An arginine on a helix of the target stood out at this site, offering a positive charge beside a stretch of isoleucine, serine and glutamine side chains. The target was a putative nucleic acid-binding Zn ribbon protein from Desulfobacterales, possibly just one domain of it, and the binder was a nanobody. All structures here were modelled, and every effect on binding was a computer's judgment of the predicted interface, with nothing measured.

Target sequence: MSRPRYRNEQFSHISDVLSALVGQLRRESHSDLSRIQQIWQSILDPVLAENSRPAALKNDVLLVHVASSTVTQQMRFLTPGVIEQINRVMGEGRIRRIHYKIGTVSSSADS

Starting nanobody: DVQLQASGGGSVQAGGSLRLSCVASQNTSEFFSVGWYRQVPGSQRERVALIIDSSTIYAGSVEGRFTISRDNAKNSIYLQMNNLKPEDSAVYYCRAQTGGFYWGQGTQVTVSS

Numbering runs sequentially along each chain, not by an antibody scheme. That arginine, target R35, began in a salt bridge with binder D53. Also in CDR2, binder L50, I52, S55 and I57 lay across target I39, S42, Q85, R88 and V89. CDR1, CDR3 and framework R47 met the target helix between Q38 and I43.

The first variant, D53T in CDR2, was predicted to be very harmful. The aspartate had paired with target R35, and with threonine the complex could no longer be modelled reliably. Threonine can hydrogen bond but has no charge, so losing the ion pair was the likely cause.

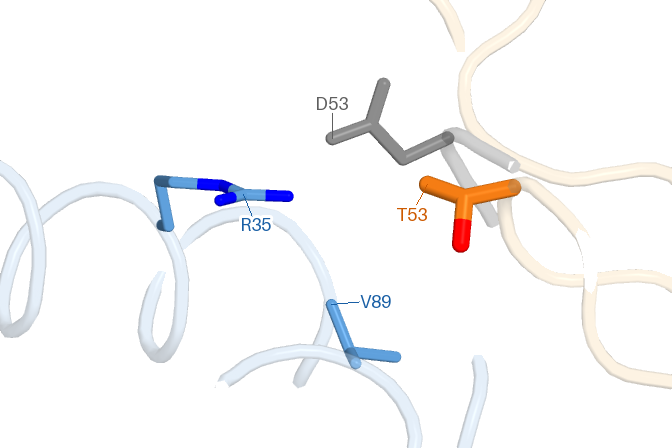
Binder D53T near target R35 and V89, with the old side chain in gray, the new one in orange and target residues in blue. In every panel, a dashed line is a polar contact in that particular model; the discussion ignores those that don't recur across predictions.

Combining D53Y with Y58H, both in CDR2, made the modelled interaction much weaker. No trustworthy binding mode emerged. Binder Y58 had made no consistent contact, whereas D53Y again removed the charge facing target R35. That made D53Y the likelier culprit, although the changes were not separated.

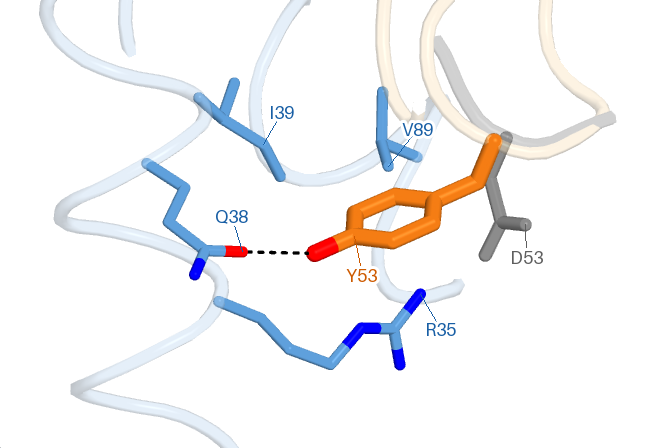
Binder D53Y with target R35, Q38, I39 and V89.

F32L in CDR1 together with F101Y in CDR3 gave a large predicted loss. Binder F32 had rested against target Q38 and I39, and F101 against Q41. One ring became a smaller aliphatic group and the other gained a hydroxyl, but the resulting placement was too uncertain to show which mattered.

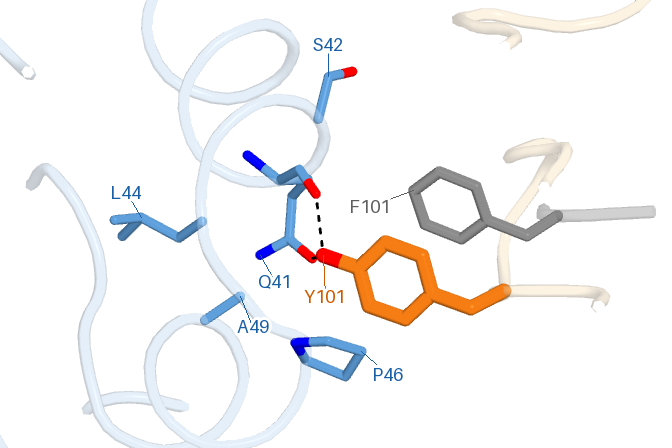
Binder F101Y with target Q41, S42, L44, P46 and A49.

L50V in CDR2 was computed to be favorable and became the running best. Leucine had pressed against target S42, which the shorter valine only grazed. Meanwhile the framework engaged further: binder Y37 met target P46, binder Q44 met target V47, and the backbone of binder R47 hydrogen bonded to target D45. Binder R47 lost its bond to target Q85, and binder S55 eased away from target V89. Trimming the side chain may have let the framework settle closer.

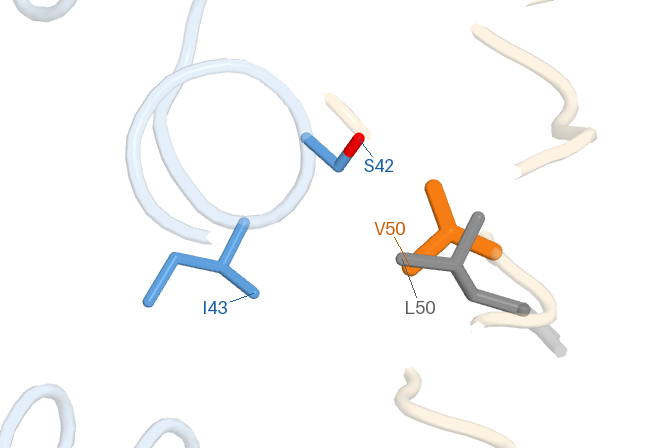
Binder L50V beside target S42 and I43.

S33R in CDR1 badly underperformed the running best in silico. The serine had hydrogen bonded to target S42, and the arginine variant had no dependable docked structure. A long, charged side chain probably could not fit where a small hydroxyl had approached the helix.

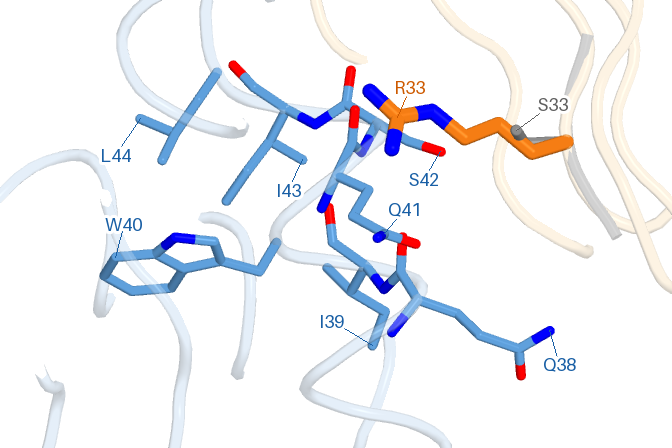
Binder S33R, laid onto the earlier design's pose, with target residues Q38 through L44.

With I57L in CDR2, the modelled interaction got weaker. Isoleucine had leaned on target Q85, and leucine reached R88 as well. Binder R47 regained its bond to Q85, but binder Y37 lost a hydrogen bond to the backbone of target S42. Moving the side-chain branch may have shifted the binder at a net cost, though the contacts gave no clear explanation.

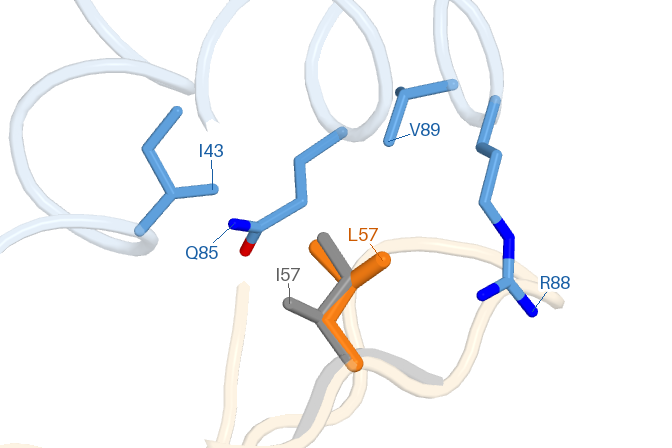
Binder I57L with target I43, Q85, R88 and V89, the old binder laid onto the new pose.

D53T was then tried on the L50V background and was computed to be strongly unfavorable. As before, the salt bridge partner for target R35 was gone and the binder could not be placed with any certainty. The added framework contacts apparently could not substitute for that charge.

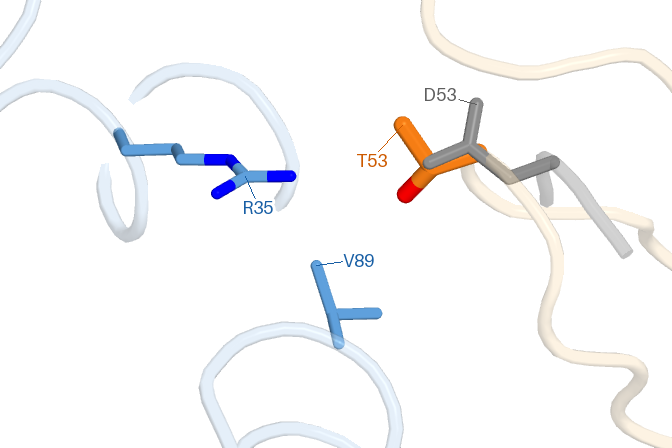
Binder D53T beside target R35 and V89.

G99R in CDR3 was predicted to be harmless but no help, and was not kept. Neither glycine nor arginine held a lasting contact with the target, so the added bulk and charge presumably pointed into solvent.

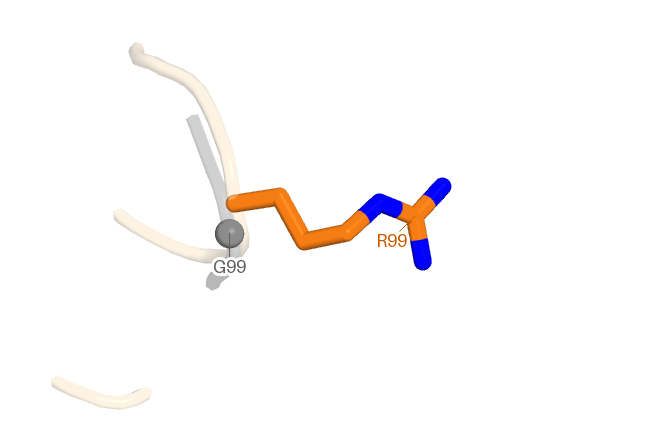
Binder G99R, with no target residue close enough to be drawn.

S55V in CDR2 brought a predicted gain and joined L50V in the running best. Serine had only brushed target R88 and V89, while valine sat firmly against both. An arginine's side chain is hydrocarbon for much of its length, so R88 and V89 plausibly formed a small greasy patch better suited to methyl groups than to a hydroxyl.

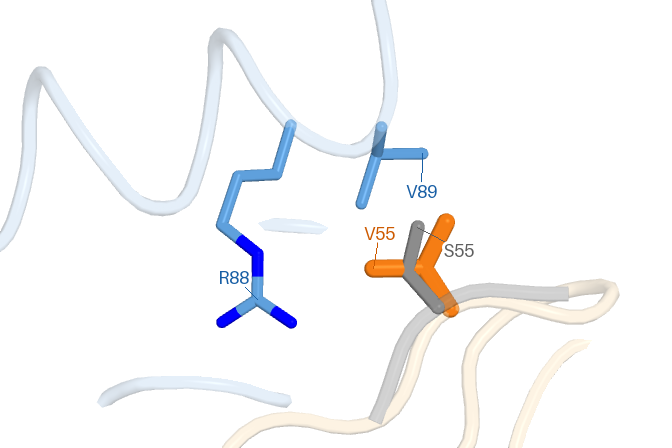
Binder S55V against target R88 and V89.

Shortening another CDR2 residue, with I52A, was predicted to be very harmful. Isoleucine had spanned target I39, S42 and V89, whereas alanine kept just a faint touch on S42. Binder V50 moved against S42, but hydrogen bonds were lost from binder Y37 and R47 to the backbone of target S42 and I43, and from the backbone of binder T56 to target R88. I52 thus seemed to be a hydrophobic anchor that also held its neighbours in register.

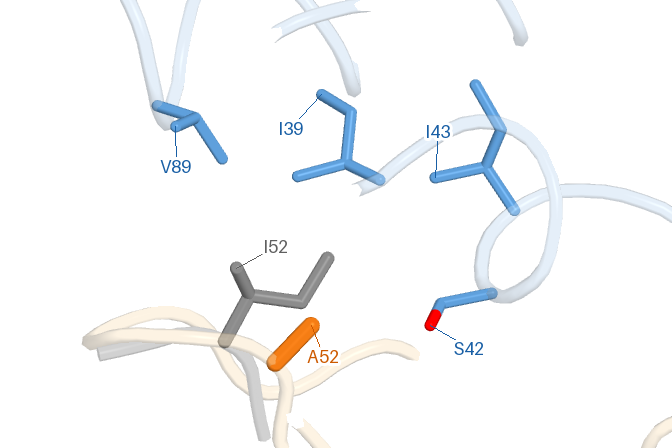
Binder I52A with target I39, S42, I43 and V89.

The I57K variant fell far below the running best in silico. Isoleucine's contact with target Q85 gave way to a complex too uncertain to interpret. Lysine would have brought a positive charge near target R88 while giving up a branched nonpolar surface, and either could have hurt.

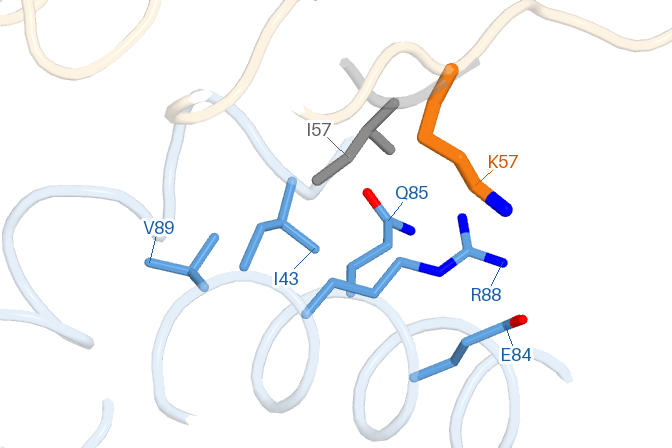
Binder I57K with target I43, E84, Q85, R88 and V89.

Pairing F32L with I57L left the modelled interaction about as strong as before, so neither was adopted here. Binder L32 kept target Q38 but lost I39, while binder L57 added R88 to its contact with Q85. Binder R95 gained a hydrogen bond to target S42, binder Y37 lost its bond to that residue's backbone, and binder Q97 traded a bond to target Q41 for one to the backbone of Q38. These shifts may have cancelled out. Tolerance of F32L here cast suspicion on F101Y in the earlier pair, although the background differed.

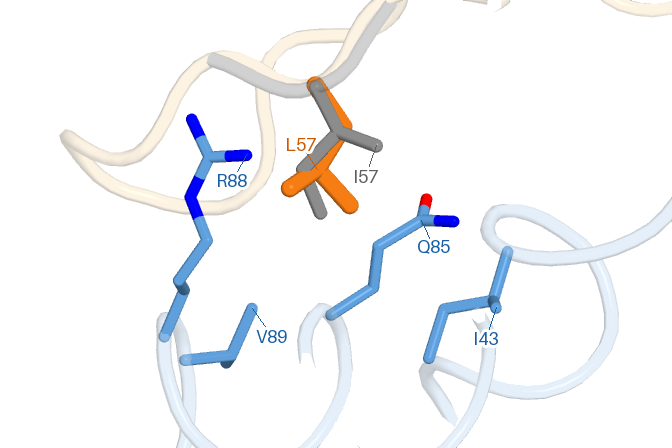
Binder I57L, from the variant also carrying F32L, with target I43, Q85, R88 and V89.

I57L together with Q97Y in CDR3 outperformed the running best in silico, and both were carried forward. Binder L57 again touched target Q85 and R88. Binder Q97 had hydrogen bonded to target Q41 and S42, whereas tyrosine lay against Q38 and Q41, whose side chains can offer a ring a broad surface. A close approach between two negative charges, binder E46 and target D45, also disappeared. Since I57L had not helped before, Q97Y was the more plausible source of the gain, but it was never tested alone.

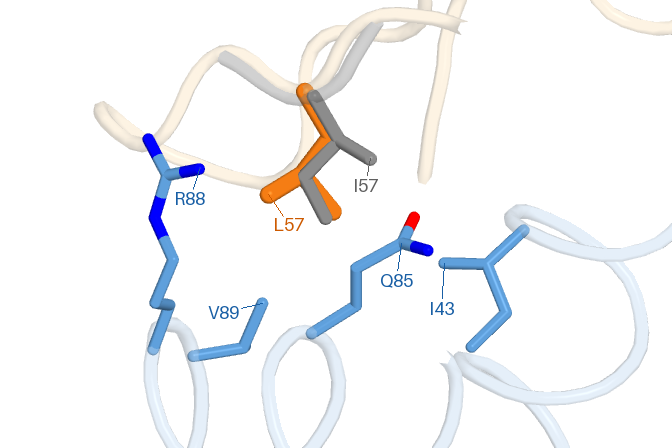
Binder I57L, from the variant also carrying Q97Y, with target I43, Q85, R88 and V89.

Repeating G99R on this background made no appreciable predicted difference, and glycine stayed. It had skimmed target S108, while arginine found no regular partner, again suggesting a position outside the working interface.

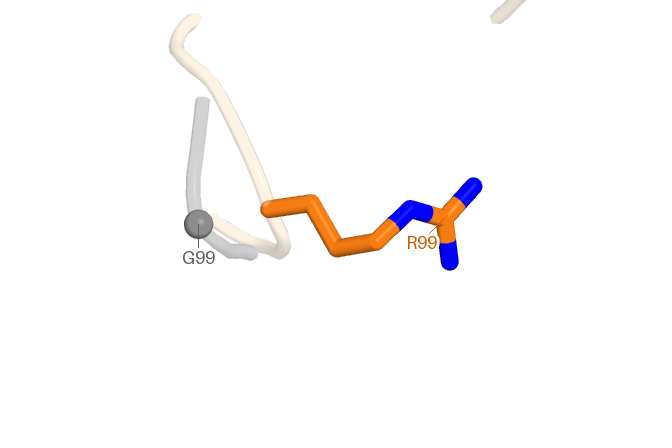
Binder G99R, with no target residue near enough to appear.

Y97L with G100A, both in CDR3, was computed to be roughly neutral and was not retained. Leucine kept tyrosine's contact with target Q38 but lost Q41, and binder position 100 made no stable contact either way. An aromatic ring at 97 therefore looked dispensable, unless the alanine had compensated.

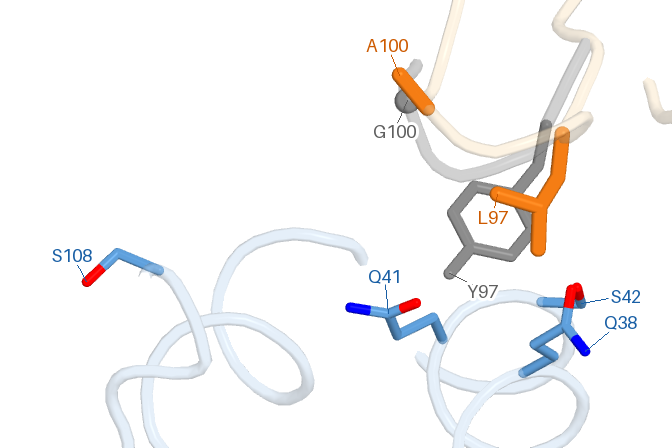
Binder Y97L and G100A with target Q38, Q41, S42 and S108.

V55W in CDR2 produced a large predicted loss. Tryptophan still lay against target R88 and V89, as valine had. However, binder I52 lost target I39, binder L57 lost target R88, and binder R47 lost its hydrogen bond to target Q85. The bulky ring probably wedged the loop away from its other partners.

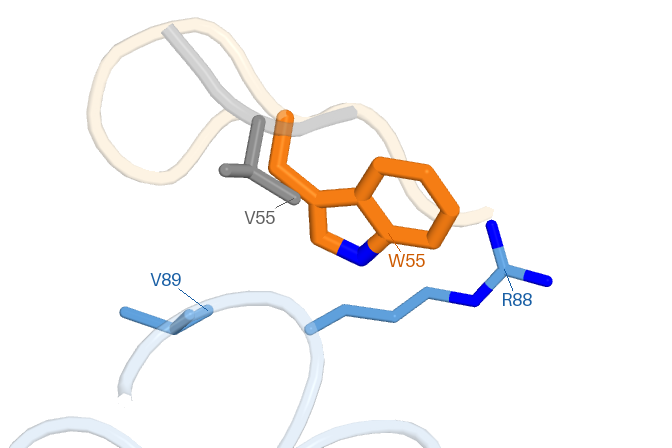
Binder V55W against target R88 and V89.

The overall best design carried L50V, S55V, I57L and Q97Y. It was predicted to bind far better than the starting nanobody, with a confidently modelled interface.

Final sequence: DVQLQASGGGSVQAGGSLRLSCVASQNTSEFFSVGWYRQVPGSQRERVAVIIDSVTLYAGSVEGRFTISRDNAKNSIYLQMNNLKPEDSAVYYCRAYTGGFYWGQGTQVTVSS

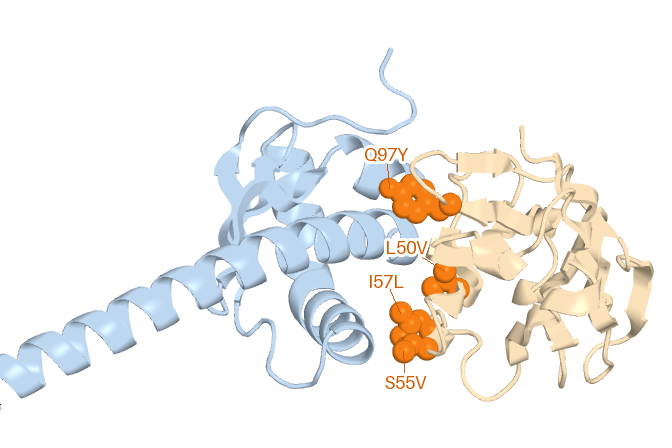
The whole final complex, with the target in pale blue, the binder in pale orange and side chains that differ from the start as orange spheres.

Taken together, the predictions favored a negative charge at binder position 53 facing target R35, a substantial hydrophobe at 52 across target I39, S42 and V89, and a small polar residue at 33 beside target S42. They preferred valine to leucine at 50, with binder framework residues Y37, Q44 and R47 engaging the target from S42 to V47. Against target R88 and V89, position 55 did best with a compact nonpolar side chain. Position 57 suited an aliphatic residue by target Q85, with leucine's value depending on context, while tyrosine or leucine at 97 could cover target Q38. Arginine at 99 offered nothing. The predictions argued against removing the charge at 53, shrinking 52 to alanine, placing long cations at 33 or 57, overfilling 55, or combining F32L with F101Y.